# Mutating a minibinder against an alphaproteobacterial thioesterase domain

The binder covers an open β-sheet face of a thioesterase domain-containing protein from Alphaproteobacteria. Hydrophobic side chains mix with small polar ones across this surface, and a loop bordered by charged residues lies to one side.

Target sequence: MTELSVTHPVVTRVAPAELGGPGAPLAEHCSAVAIAALREAVGAGFRMTSLALDVASHPLEDADVELTARIDKRARSIVFASVEARSGMRMVFSAQGLFSAASS

Starting sequence of the 94-residue minibinder: SDDEDIEFEEINFDDDPKVRALAKIIFRAFEVAEENDEDPEEVFDAAFDYLESRVNSEQIEKVLERLEELLNSSDRRFLKKFRRLFRRLRRRLR

Co-folded model of the target and the binder:
């Protein structure tokens, strides 16, 4: 297996500082993390053409945040993907991305 | 001036941000499908399946209402195919 083989959903973990902690998560930090997670899940050959991000307003706990990224649906040249970030049971951010084929 | 006029949250409290986001993403998919010359029926079906995977039936109706607003507010000709598919879907849901 190579590093390019992706099993869905893709689960990763990030430190609260990567999301702008301590304190409430920051949209600019969450967006960068969300984009990276979505791109990893979707794979090469696609570019993001839309991103919707919803960021929680509660302070981050001092614990790693679990990111779950998945392919929600594929058409021929379009991929709907999403990622949820959770600290325990609390949602930290969620994002939905639309991807299209890079050279179609 | 205290009824529901929260200036920093001029968001309608009945308005679910996830509903708006999903409607916009689906609308963008229709735009991208036209750019990629992809079959509009295939993209429409994929978008509806995606929607069903993300929200419950009550939220589906809200997303469809918002998507209808986006489709009707656009005068782009390529959306005629998607408007027709949308009307067909709405008839089936009755």
């Amino acid at each position: 297996m190579t590093e390019l083989s992706v099993t869905h959903p893709v689960v990763t973990r990030v430190a609260p500082a990567e999301l702008g902690g301590p304190g409430a998560p920051l949209a600019e930090h969450c967006s960068a993390v969300a984009i990276a997670a979505l791109r990893e899940a979707v794979g090469a050959g696609f570019r993001m053409t839309s991103l919707a991000l919803d960021v929680a307003s509660h302070p981050l706990e001092d614990a790693d945040v679990e990111l779950t990224a998945r392919i929600d649906k594929r058409a021929r040249s379009i991929v709907f993907a999403s990622v949820e970030a959770r600290s325990g049971m609390r949602m930290v951010f969620s994002a939905q991305g639309l991807f299209s084929a890079a050279s179609s | 001036s205290d009824d529901e006029d929260i200036e920093f949250e001029e968001i309608n409290f009945d308005d679910d941000p996830k509903v708006r986001a999903l409607a916009k993403i689906i609308f963008r998919a229709f735009e991208v499908a036209e750019e990629n010359d992809e079959d509009p029926e295939e993209v429409f079906d994929a978008a509806f399946d995606y929607l069903e995977s993300r929200v419950n039936s009550e939220q589906i109706e809200k997303v469809l209402e918002r998507l209808e607003e986006l489709l009707n507010s656009s005068d782009r000709r390529f959306l005629k195919k998607f408007r027709r598919l949308f009307r067909r879907l709405r008839r089936r849901l009755r």

All structures and binding outcomes here are in silico predictions, not measurements.

In the starting model, the binder's first helix lays Ile25 and Ala29 on target Phe80, with Ala29 also touching target Leu98. Its second helix meets target Asp72, Lys73 and Ile78, and the connecting loop hydrogen-bonds to target Arg76 and Ser77. Each candidate is made from the incumbent, the best design so far, and compared with it.

## A29H

Following A29H, the complex shows severely impaired predicted binding. Binder Ala29 rests against target Phe80 and Leu98, whereas with histidine the model finds no reliable placement for the binder. A bulky, polar ring probably cannot fit where a methyl group meets these hydrophobic side chains. The starting design remains the incumbent.

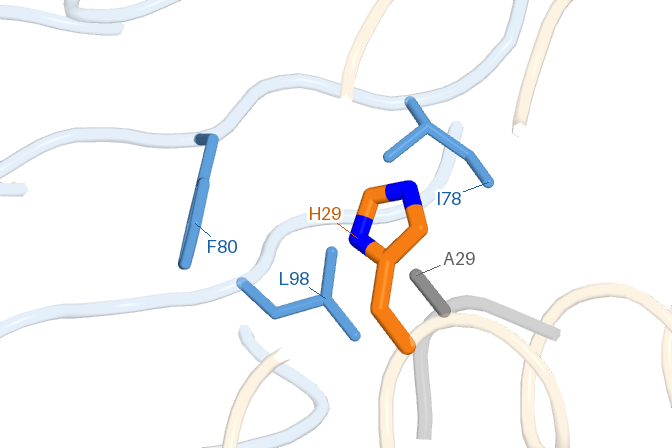
A29H is shown with the old side chain in gray, the new one in orange, and target Ile78, Phe80 and Leu98 in blue. These views use one predicted model apiece and draw its polar contacts as dashes; the text follows the consensus of the predictions, so the two can differ.

## P17S

P17S makes the binder bind far better in the prediction. Neither proline nor serine at this position in the first helix holds a consistent target contact. Elsewhere, binder Asp3 gains a salt bridge with target Arg39, and binder Ile6 settles against target Met48 and Ser50. Removing proline's backbone constraint may help the N-terminal segment reach the target, though this is an inference. P17S is carried forward.

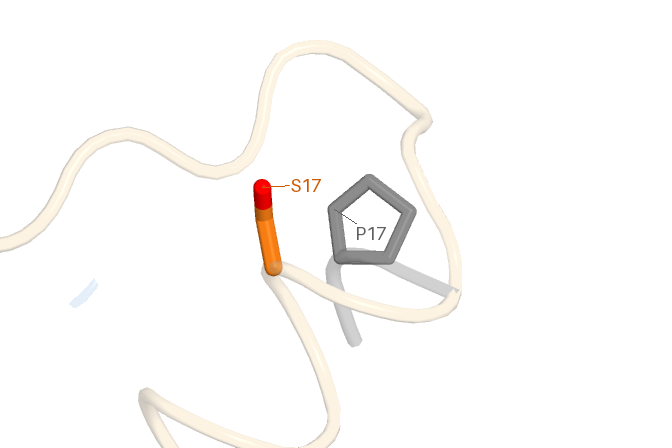
P17S is shown, with no target residue near enough to draw.

## I11G + R54K

With I11G + R54K, the binder is predicted to bind more tightly. Ile11, in the binder's strand, touches target Leu53 and Asp54 and forms a backbone hydrogen bond with Leu53. Glycine gives up the packing but extends the backbone pairing to target Val55. Nearby, binder Phe13 gains contact with target Met91, Phe93 and Ser94.

In the second helix, binder Lys54 keeps arginine's salt bridge to target Asp72 and hydrogen bond to Ser82, and adds a bond to target Gln96. Either mutation could explain the gain, and both join the incumbent.

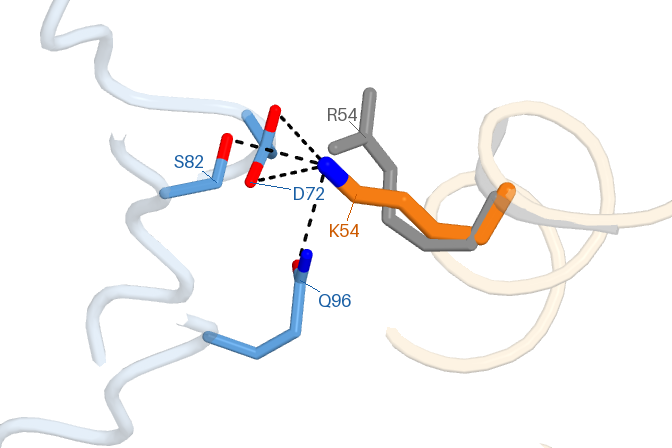
R54K is shown with target Asp72, Ser82 and Gln96.

## G11Q + F13L

Following G11Q + F13L, modelled binding is impaired. Binder Gln11 still pairs with the backbone of target Leu53 but loses Val55. Binder Phe13 spreads across target Asp54, Val55, Ala56, Met91, Phe93 and Ser94, while the smaller leucine reaches only Asp54. Shorter strand pairing and lost aromatic packing are both plausible causes. The incumbent stays.

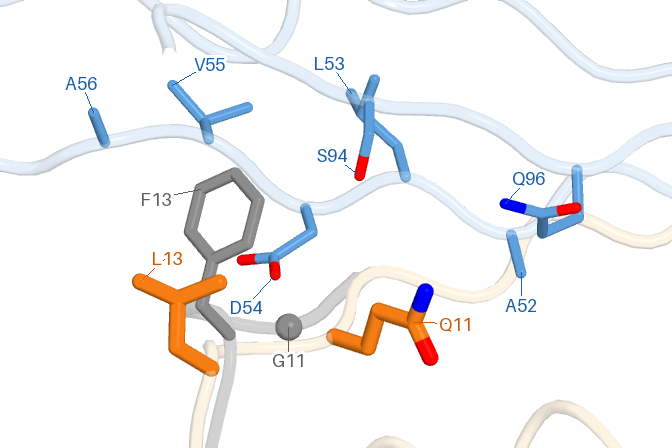
G11Q and F13L are shown with target Ala52 through Ala56, Ser94 and Gln96.

## E10D + E38R

E10D + E38R makes the binder bind about the same in the model. Binder position 10 only grazes the target with either acid. In the binder's loop, Glu38 hydrogen-bonds to target Arg76 and Ser77; arginine instead leans on Ser77 and bonds to the backbone of target Ala101. The binder shifts, with its Asp5 taking over backbone pairing to target Thr49 from its Glu7. New contacts may offset the lost ones, and neither mutation is kept.

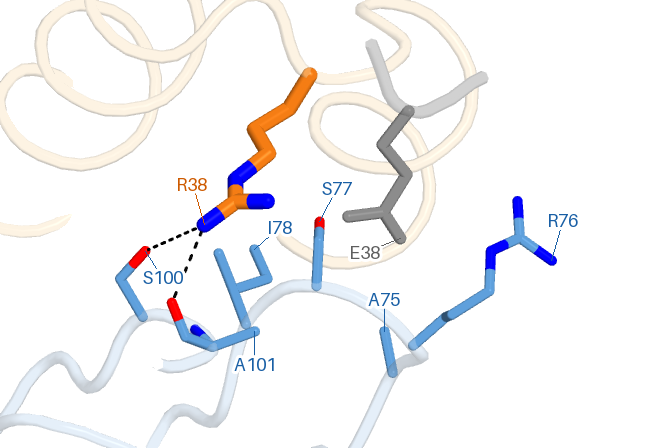
E38R is shown with target Ala75 through Ile78, Ser100 and Ala101.

## A47L

With A47L, the binder is expected to bind much less tightly. Ala47, in the binder's second helix, just brushes target Phe80, and leucine makes no lasting target contact. Hydrogen bonds disappear from binder Asn36, Glu38 and Tyr50 to target Ser100, Arg76 and Gln96, respectively. The larger side chain probably disturbs how the helices sit on the sheet, so a lightly touching residue need not have room to grow. Ala47 stays.

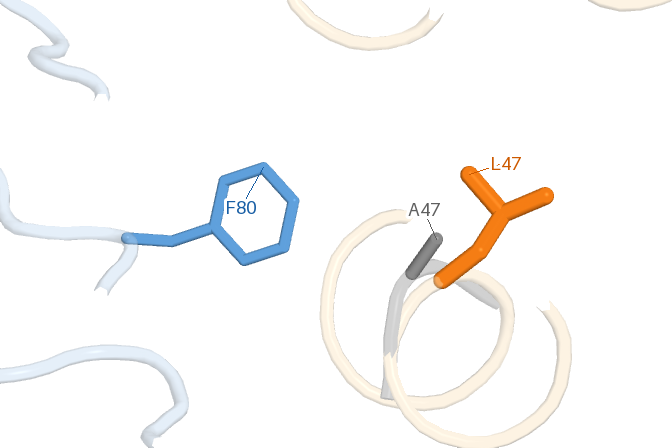
A47L is shown with target Phe80.

## E38L + L85V

Following E38L + L85V, the complex shows weaker predicted binding. Binder Leu38 still touches target Ser77, but its hydrocarbon side chain cannot reproduce glutamate's hydrogen bonds to that loop. Binder Asn36 also loses its bonds to target Ser77 and Ser100. Position 85, in the binder's fourth helix, makes no stable target contact either way. The lost polar contacts are a likely cause, although an effect of Val85 on the fold cannot be excluded. The candidate is dropped.

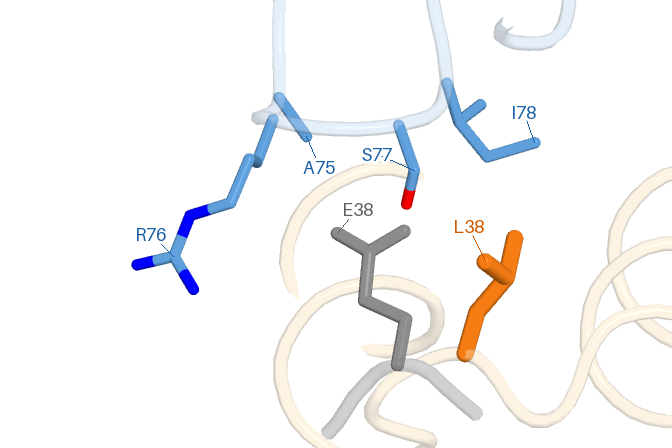
E38L is shown with target Ala75, Arg76, Ser77 and Ile78.

## N12K + N36S

N12K + N36S leaves the binder's predicted binding about the same. Binder position 12 bonds to target Asp54 through its backbone, which lysine does as well as asparagine. The shorter Ser36 gives up the binder's hydrogen bonds from this position to target Ser77 and Ser100, suggesting that they are dispensable here. The incumbent is retained.

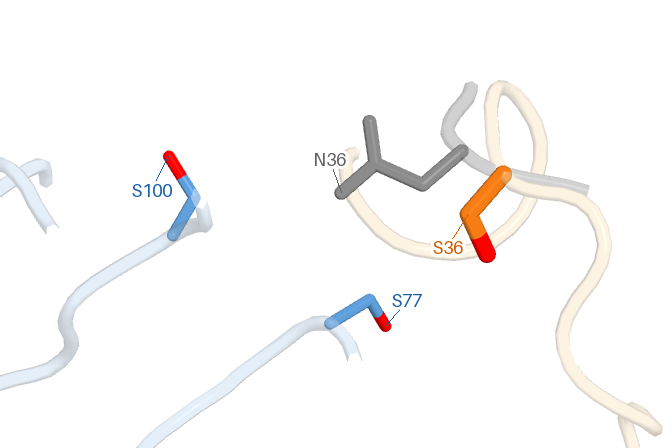
N36S is shown with target Ser77 and Ser100.

## F8N + F13S

With F8N + F13S, the binder appears in the model to bind less tightly. Binder Phe8 lies on target Leu51 and Leu53, and binder Phe13 covers the patch around target Val55 and Phe93. Neither small polar replacement stays in contact, and binder Glu7 loses its backbone pairing with target Thr49. The rings probably help hold the strand in place, though their contributions cannot be separated. Both phenylalanines stay.

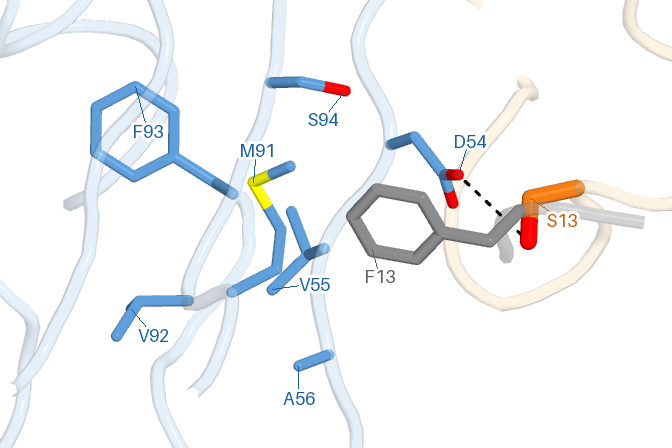
F13S is shown with target Asp54 through Ala56 and Met91 through Ser94.

## F8Y + E42W

Following F8Y + E42W, computed binding is essentially unchanged. Binder Tyr8 preserves the aromatic contact with target Leu51 and Leu53. In the binder's second helix, Trp42 rests against target Arg76, which glutamate only skims, while binder Asn36 loses its bond to target Ser100. The added bulk brings no evident net benefit, and neither mutation is adopted.

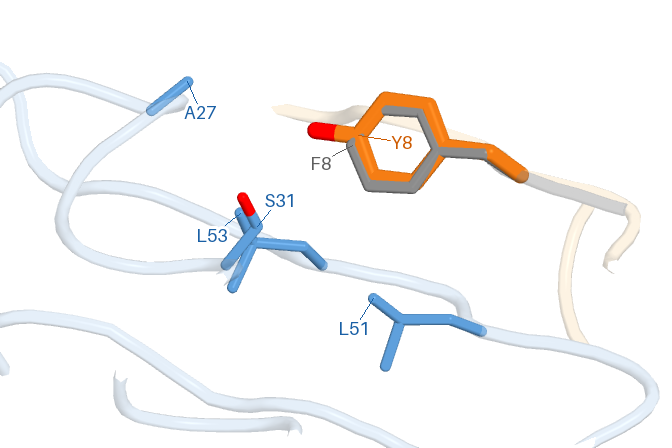
F8Y is shown with target Ala27, Ser31, Leu51 and Leu53.

## G11E + E38L

G11E + E38L makes the binder bind worse, according to the prediction. Binder Glu11 loses glycine's backbone pairing with target Leu53 and Val55, and binder Leu38 again touches target Ser77 without hydrogen bonding. The binder moves, and its Ile6 leaves target Met48 and Ser50. Both the strand and the loop are disturbed, so neither mutation alone can be blamed. The incumbent stands.

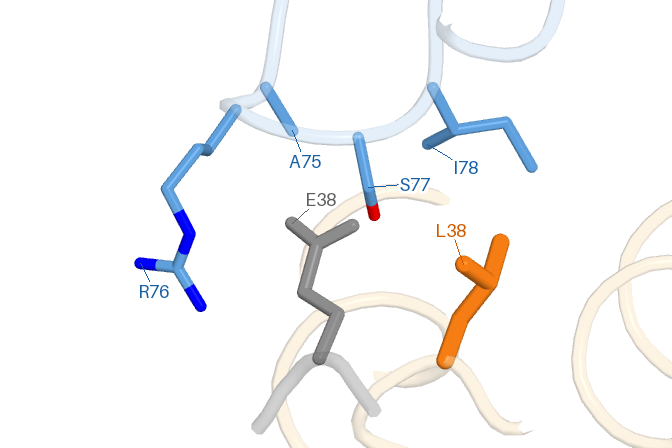
E38L is shown with target Ala75 through Ile78.

## D2Q + I6R

With D2Q + I6R, predicted binding is weaker. Binder Asp2 has only a marginal contact with target Arg47, which glutamine lacks. Binder Ile6 nestles against target Met48, Ser50 and Leu51, but arginine does not settle there. Backbone pairing from binder Glu7 to target Thr49 and Leu51 also disappears. A long, charged side chain probably suits this patch poorly, though D2Q may contribute. Both mutations are discarded.

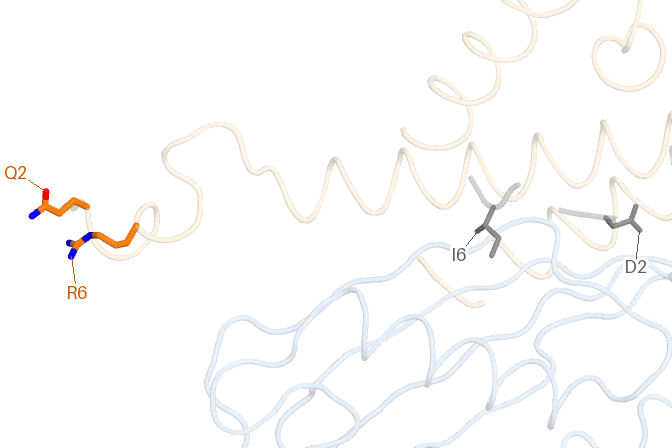
D2Q and I6R are shown with the old binder overlaid on the new pose and no target residue near enough to draw.

## E10R

Following E10R, the complex shows about the same predicted binding. Binder Glu10 lightly touches target Ala27 and Leu53, and arginine lies more fully against Ala27. Since reversing the charge has so little effect, this side chain probably contributes little to the interface. Glu10 is retained.

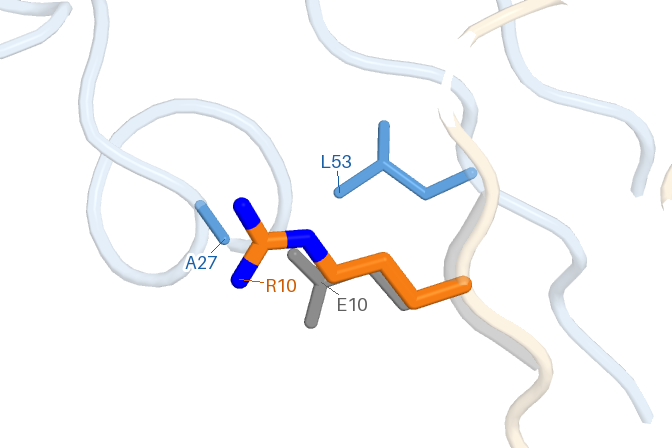
E10R is shown with target Ala27 and Leu53.

## E4M + N36T

E4M + N36T makes the binder a weaker partner in the model. Binder Met4 reaches target Met48, a contact glutamate lacks. Binder Thr36 keeps the hydrogen bond to target Ser77 but loses the one to Ser100, and binder Phe13 loses its backbone bond to target Asp54. Because the serine candidate tolerates a greater loss at position 36, the contacts offer no clear explanation. The incumbent stays.

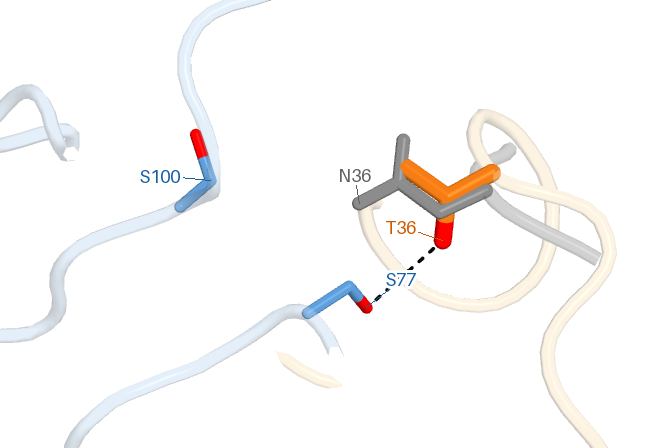
N36T is shown with target Ser77 and Ser100.

## E4A + E10Y

With E4A + E10Y, the binder is predicted to bind about as tightly. Binder position 4 has no persistent target contact with either side chain. Binder Tyr10 lies on target Ala27 and Leu53, while binder Phe8 trades target Leu53 for Ile35. The packing seems to be redistributed without much gain, and the candidate is set aside.

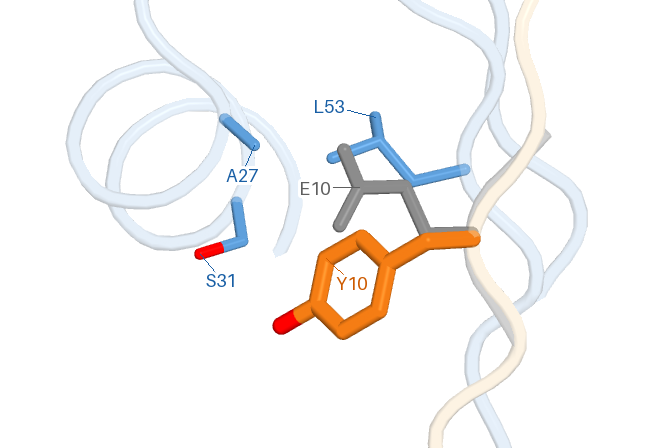
E10Y is shown with target Ala27, Ser31 and Leu53.

## A47R + D49R

Following A47R + D49R, predicted binding is greatly impaired, and the binder has no dependable placement on the target. Arginine at binder position 47 adds bulk and charge beside target Phe80, where leucine alone is already costly. At binder position 49, it replaces aspartate's salt bridge to target Lys73 with a likely repulsion. Either could be responsible, and neither is kept.

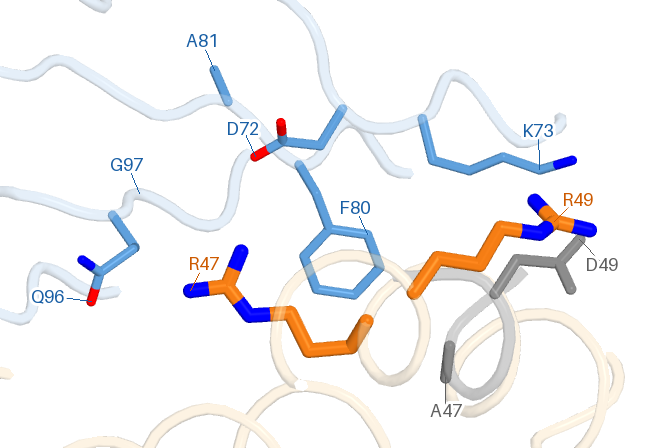
A47R and D49R are shown with target Asp72, Lys73, Phe80, Ala81, Gln96 and Gly97.

## K24F + E58P

K24F + E58P makes the binder bind better in the prediction. In the binder's first helix, Lys24 has no regular target contact, and phenylalanine only brushes target Ser50, Leu51 and Ala52. Position 58, in the binder's third helix, holds no contact before or after. Elsewhere, binder Ser17 gains a hydrogen bond to target Asp54 and binder Leu22 meets target Gln96, while binder Val32 leaves target Ile78. A subtle reseating may explain the gain, but neither mutation can be credited alone. Both are carried forward.

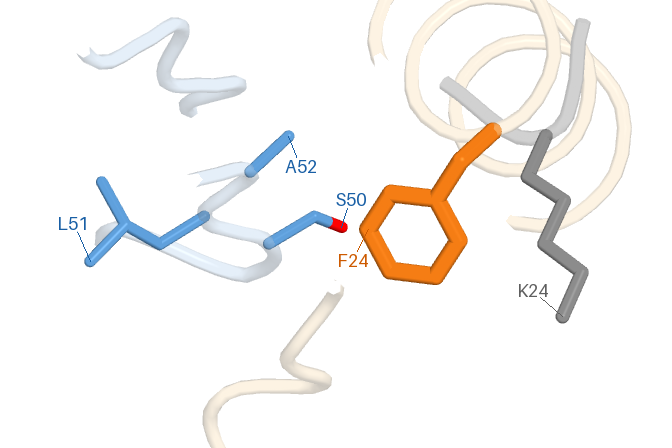
K24F is shown with target Ser50, Leu51 and Ala52.

## The resulting design

The best design overall carries I11G + P17S + K24F + R54K + E58P. It is predicted to bind far better than the start, with a confidently modelled interface.

Final sequence: SDDEDIEFEEGNFDDDSKVRALAFIIFRAFEVAEENDEDPEEVFDAAFDYLESKVNSPQIEKVLERLEELLNSSDRRFLKKFRRLFRRLRRRLR

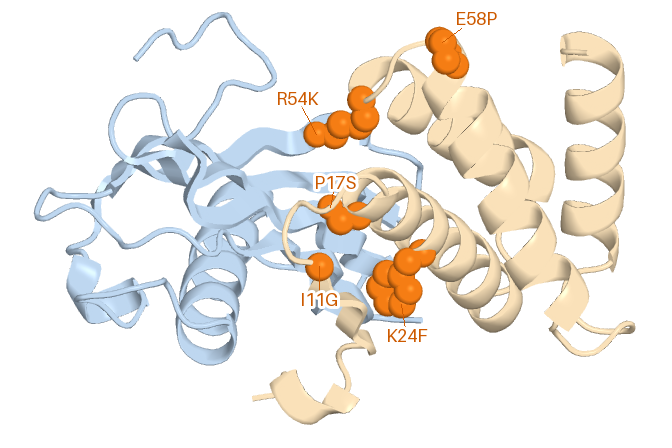
The final complex is shown with the target in pale blue, the binder in pale orange, and side chains that differ from the start as orange spheres.

## What this target wants from a binder

The predictions favor a binder strand that pairs with the target's backbone from Thr49 to Val55. The preferred arrangement has hydrophobic Ile6, an aromatic ring at binder position 8, Gly11, and Phe13 reaching toward target Met91 and Phe93. Candidates that put charged or small polar residues at those packing positions fare worse, although each carries a second mutation. Binder position 10 tolerates varied side chains, and serine is strongly favored over proline at binder position 17.

Over target Phe80 and Leu98, the predictions favor close hydrophobic packing, supplied by binder Ile25, Ala29 and Tyr50. Alanine is preferred at binder positions 29 and 47, where every candidate with a larger residue suffers a large predicted loss.

Around this center, the favored design matches the target's charges: binder Asp3 with target Arg39, binder Glu42 with target Arg76, binder Asp49 with target Lys73, and binder Lys54 with target Asp72. Binder position 38 seems to suit a side chain capable of hydrogen bonding, since the arginine candidate holds level while both leucine candidates decline. Above all, the predictions favor avoiding bulk beside target Phe80 and preserving the strand's hold on the edge of the sheet.